Biochemist: This site on bacterial RuvA, a Holliday junction branch migration subunit, mixes nonpolar patches with charged side chains. How does a nanobody cover the former without burying the latter unpaired?

The target sequence is: MIAILEGTLIDPGPHAVVMVGGLGLQVQVSGLAAETLPRVGESVRLWTHLSVREDAWSLYGFPDPGEREMFRLLISVSGIGPKVAMGMLSRATAAAIAGHLAAGDERALAALPGIGKKSAARLVVELGRRVPTLSTDGAGGVMASGGPLYEAVAVLGAMGLPATAAENALRRAREQDAELETDLERWVKAALRHI

The starting nanobody, numbered sequentially along its chain, is: QVQLVESGGGLVQAGGSLRLSCAASGYSISGLDMGWFRQAPGKEREGVAAMYGYSGSTLYADSVKGRFTISRDKGKNTVYLQMDSLKPEDTATYYCAAKYIFSPSNEYTHWGQGTQVTVSS

Structural biologist: We can compare each replacement with the baseline, the best design so far. All structures, and all verdicts on binding, come from computation rather than measurement.

Biochemist: The binder's S57, in CDR2, only grazes target G66 and L134. What does S57R do?

Structural biologist: Computed binding goes down sharply, and no reliable pose emerges. A long, charged side chain may be hard to accommodate there.

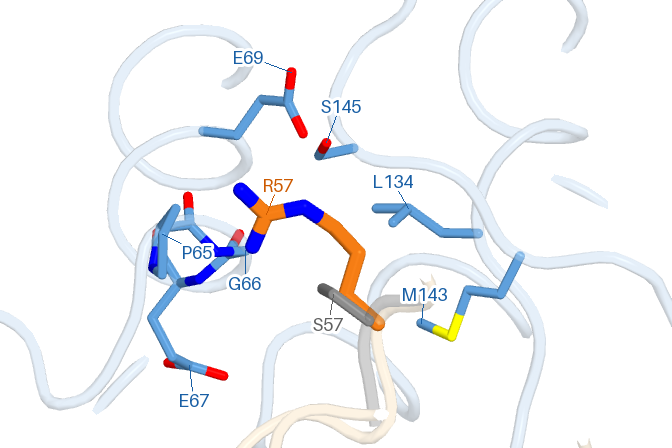
S57R is overlaid on the earlier pose near target G66 and L134, with the old side chain gray, the new one orange and target residues blue. Each close-up shows one of several predicted models, with close polar atoms joined by dashes; the description keeps to bonds found in a majority of the models.

Biochemist: And S57M, at that same lightly engaged serine?

Structural biologist: Predicted affinity increases greatly, making this the baseline. M57 lies against target G66, A94, A95 and P132, suggesting that this patch suits a flexible, nonpolar chain. The pose also shifts: binder E44 gains salt bridges to target R171 and R174, while binder R72 loses its bridge to target D137. The benefit may therefore extend beyond local packing.

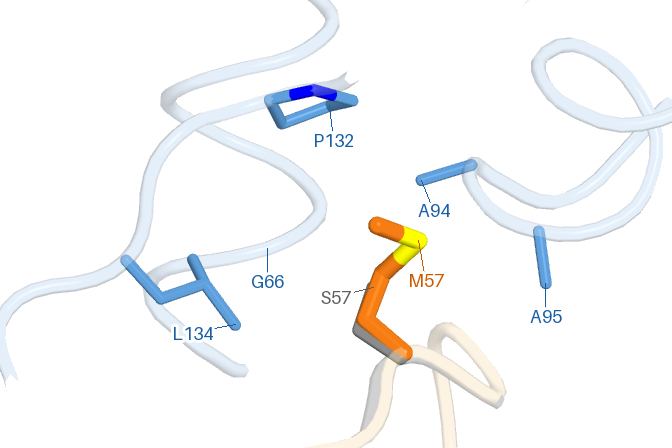
S57M is shown near target G66, A94, A95 and P132, with the old binder overlaid on the new pose.

Biochemist: In CDR3, F102 touches target T36, L37, P38, V44, L46 and P63, and its backbone bonds to that of target R45. What about F102W?

Structural biologist: Computed binding is essentially unchanged, so F102 stays. Tryptophan keeps the backbone bond, hydrogen-bonds to target T36 and reaches A33 and F62, but leaves V44. Perhaps phenylalanine already covers this patch adequately.

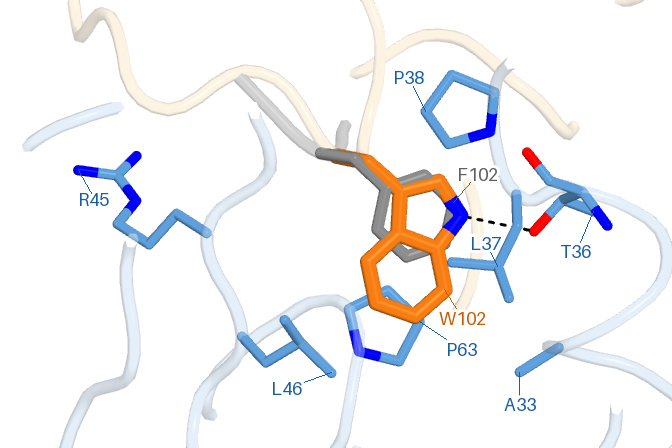
F102W is shown with target T36, P38, L46 and P63.

Biochemist: Y52 in CDR2 rests against target D64, P65, L134 and V142. How does Y52R fare?

Structural biologist: It is predicted to destabilize the complex severely and is dropped. There is no trustworthy pose to inspect, but the acidic target D64 apparently does not make arginine a substitute for the ring.

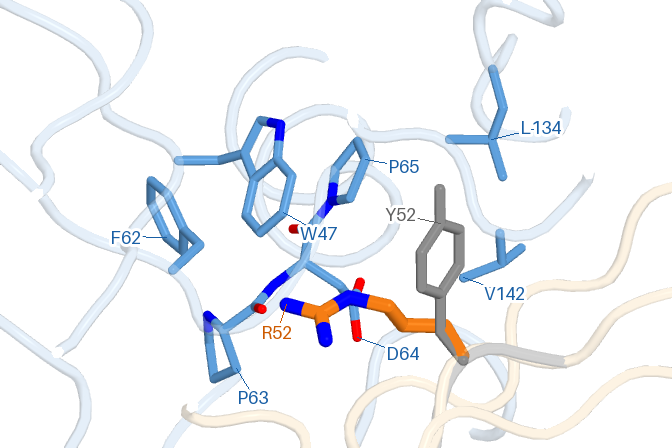
Y52R is overlaid on the earlier pose near target D64, P65, L134 and V142.

Biochemist: N106 in CDR3 hydrogen-bonds to target R45 and the G140 backbone. What follows from N106Y?

Structural biologist: Predicted affinity holds about level, and the baseline stands. Tyrosine gives up those bonds and leans on target R45, G140 and A154, plausibly an even trade of polar contacts for packing.

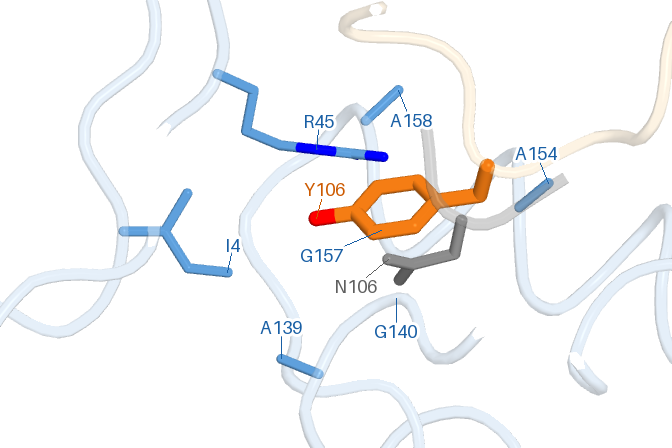
N106Y is shown with target R45, G140 and A154.

Biochemist: S55 in CDR2 hydrogen-bonds to target D64 through both backbone and side chain, bonds to the A95 backbone and touches E67. What does S55D do?

Structural biologist: It is expected to hurt badly, and the binder cannot be placed with confidence. Aspartate probably fails because it replaces a hydrogen-bond donor with negative charge beside two target carboxylates. S55 remains.

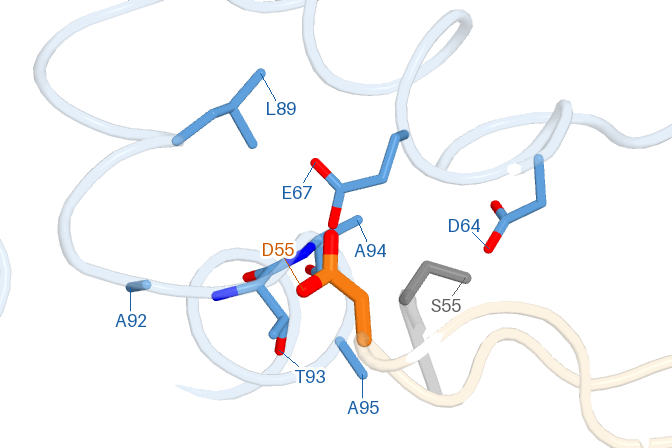
S55D is overlaid on the earlier pose near target D64, E67 and A95.

Biochemist: E107 in CDR3 sits close to target E151. What happens with E107Y?

Structural biologist: This variant is predicted to bind more tightly and becomes the baseline. Y107 meets target Y150 and A154, while binder F37 and W111 gain contact with target G146. Relief of charge repulsion and new packing could both contribute.

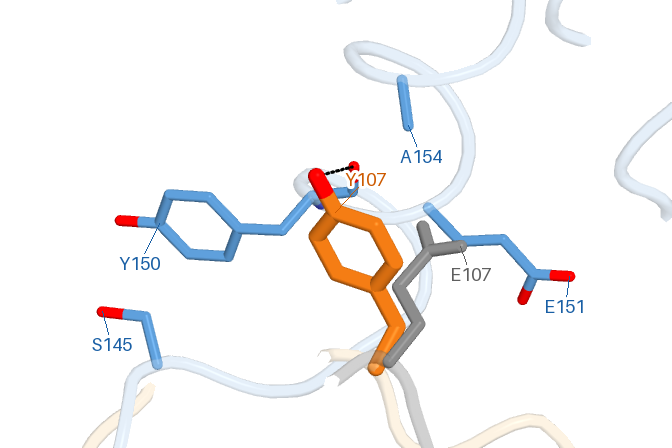
E107Y is shown near target Y150, E151 and A154, with the old binder overlaid on the new pose.

Biochemist: With Y107 present, binder F102 still occupies its patch around target L37 and L46. What does F102W do in this trial?

Structural biologist: Again computed binding hardly moves, and phenylalanine is retained. Tryptophan makes the same contacts as before. Its hydrogen bonds to target T36 may only repay the cost of displacing water.

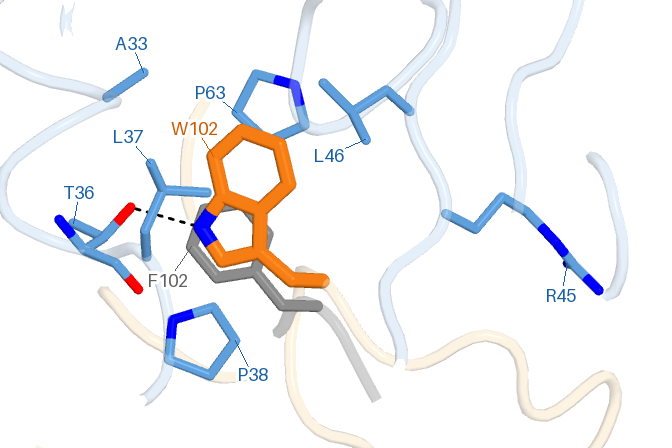
F102W is shown with target T36, L37, R45 and L46.

Biochemist: Binder Y52 now touches target D64, P65 and V142 and hydrogen-bonds to the T136 backbone. What about Y52L?

Structural biologist: Predicted affinity decreases steeply, so tyrosine stays. Leucine contacts target D64, P65, L134 and V142, but the hydrogen bond disappears, and binder F37 leaves target G146. Nonpolar character alone seems insufficient. Tyrosine's flat shape may matter, since that bond is absent from some other baselines.

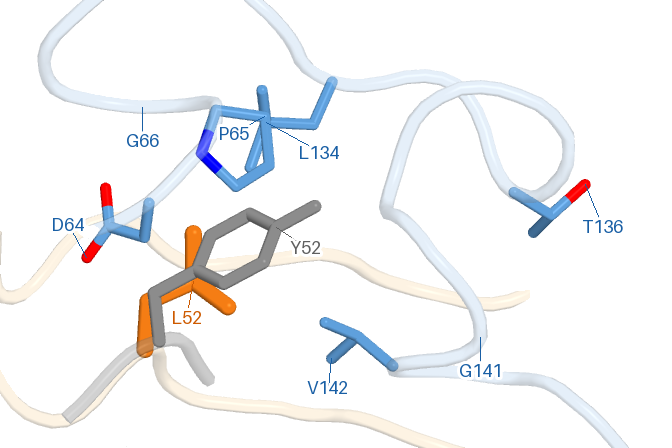
Y52L is shown with target D64, P65, T136 and V142.

Biochemist: G56 in CDR2 just brushes target A95. How does G56R compare?

Structural biologist: Computed binding goes down, and glycine is kept. Arginine also merely skims target A95, while binder Y54 and W111 lose contact with target T36 and G146, respectively. The loop may need glycine's backbone freedom.

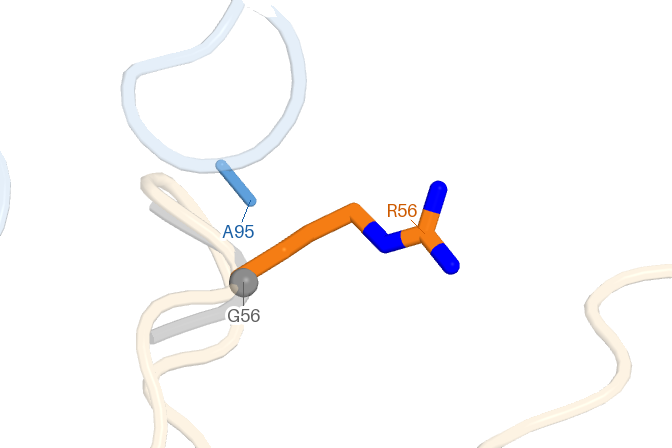
G56R is shown with target A95.

Biochemist: P104 in CDR3 lies against target E6 and S43, with its backbone bonded to target R45. What does P104E bring?

Structural biologist: The variant is predicted to bind far more weakly, has no dependable pose and is set aside. Glutamate could both loosen a loop that proline stiffens and repel target E6.

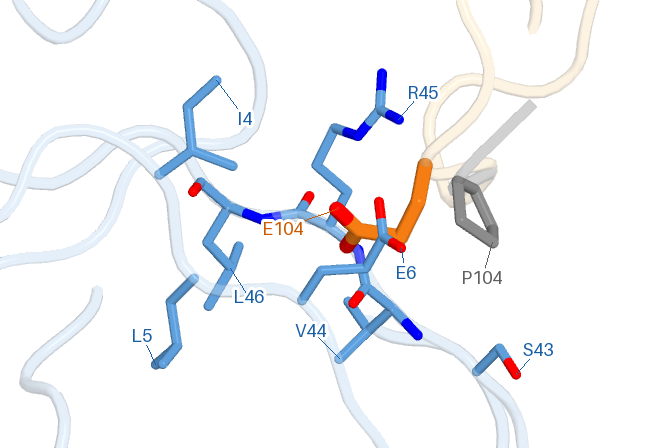
P104E is overlaid on the earlier pose near target E6, S43 and R45.

Biochemist: Y108 in CDR3 touches target V142 and hydrogen-bonds to its backbone. And Y108V?

Structural biologist: That is expected to hurt, so Y108 remains. In a shifted pose, valine contacts target M143 and forms a backbone bond with A144, while binder Y107 loses target Y150. The larger residue may help hold its neighbor in position.

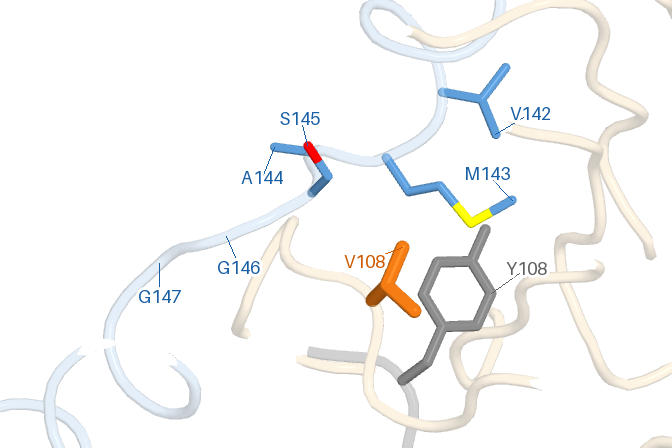
Y108V is shown with target V142, M143 and A144.

Biochemist: Y54 in CDR2 contacts target L32, A33, T36, P63 and E67, and hydrogen-bonds to the A33 backbone. What comes of Y54M?

Structural biologist: It is predicted to stabilize the complex and joins the baseline. Methionine retains only the packing against target L32, A33 and P63. However, binder S55 gains a backbone bond to target A94, and binder M57 and F37 reach target L134 and S145, respectively. A slimmer chain perhaps lets the loop settle closer.

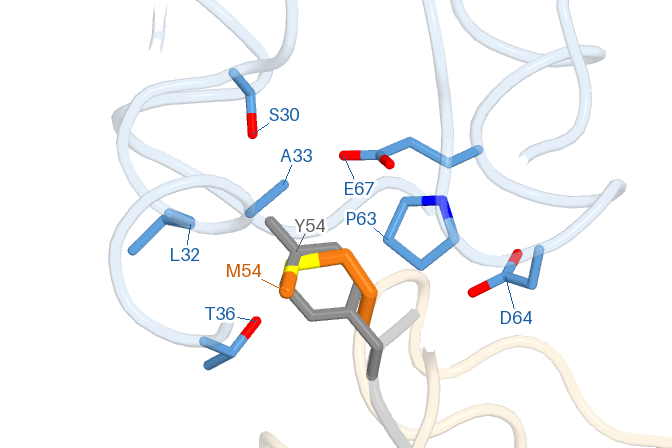
Y54M is shown with target L32, A33 and P63.

Biochemist: L59 in CDR2 sits against target L134, A139, V142 and M143. What is the effect of L59K?

Structural biologist: Predicted affinity is about the same, and leucine stays. Lysine touches target T136 and M143; its hydrocarbon stem may partly stand in for leucine.

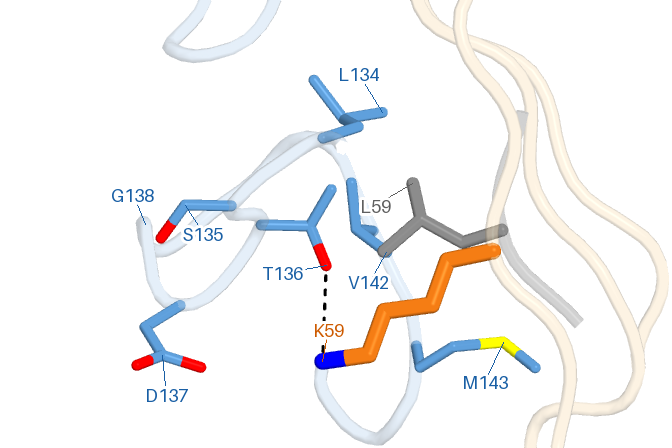
L59K is shown with target L134, T136 and M143.

Biochemist: In this baseline, binder Y52 contacts target D64, P65, L134 and V142. What about Y52D?

Structural biologist: Computed binding goes down heavily, with no credible pose, so the baseline holds. Losing the ring and putting an acid beside target D64 are both plausible causes.

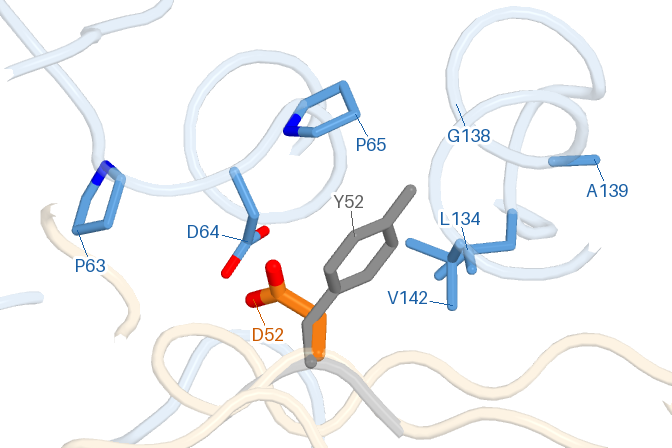
Y52D is overlaid on the earlier pose near target D64, P65, L134 and V142.

Biochemist: Which design comes out best overall?

Structural biologist: Y54M+S57M+E107Y, which has a confidently modelled interface and is predicted to bind much more tightly than the start.

Its sequence is: QVQLVESGGGLVQAGGSLRLSCAASGYSISGLDMGWFRQAPGKEREGVAAMYGMSGMTLYADSVKGRFTISRDKGKNTVYLQMDSLKPEDTATYYCAAKYIFSPSNYYTHWGQGTQVTVSS

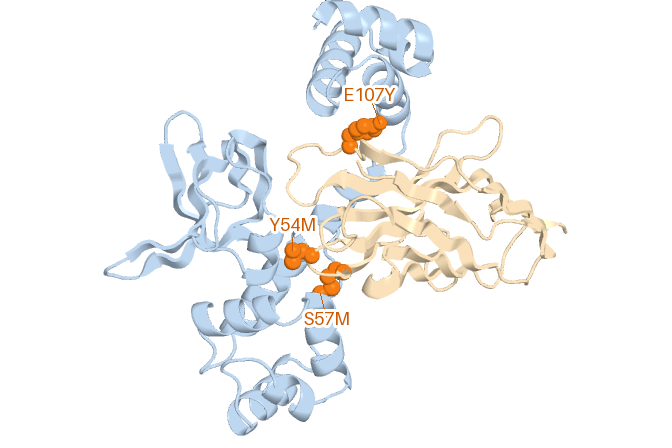
The final complex has the target in pale blue and the binder in pale orange, with the Y54M+S57M+E107Y side chains as orange spheres.

Biochemist: So what does this target want from a binder?

Structural biologist: In CDR2, the predictions favor flexible, nonpolar methionines at 54 and 57, tyrosine at 52, glycine at 56, and a serine at 55 that donates hydrogen bonds to target D64. In CDR3, they favor an aromatic ring at 102, proline at 104 and tyrosines at 107 and 108. Binder positions 102, 106 and 59 tolerate the alternatives tried, without clear gain.

They disfavor acids at binder positions 52, 55, 104 and 107, all near target carboxylates, along with arginine at 52, 56 or 57 and smaller aliphatic residues in place of Y52 or Y108.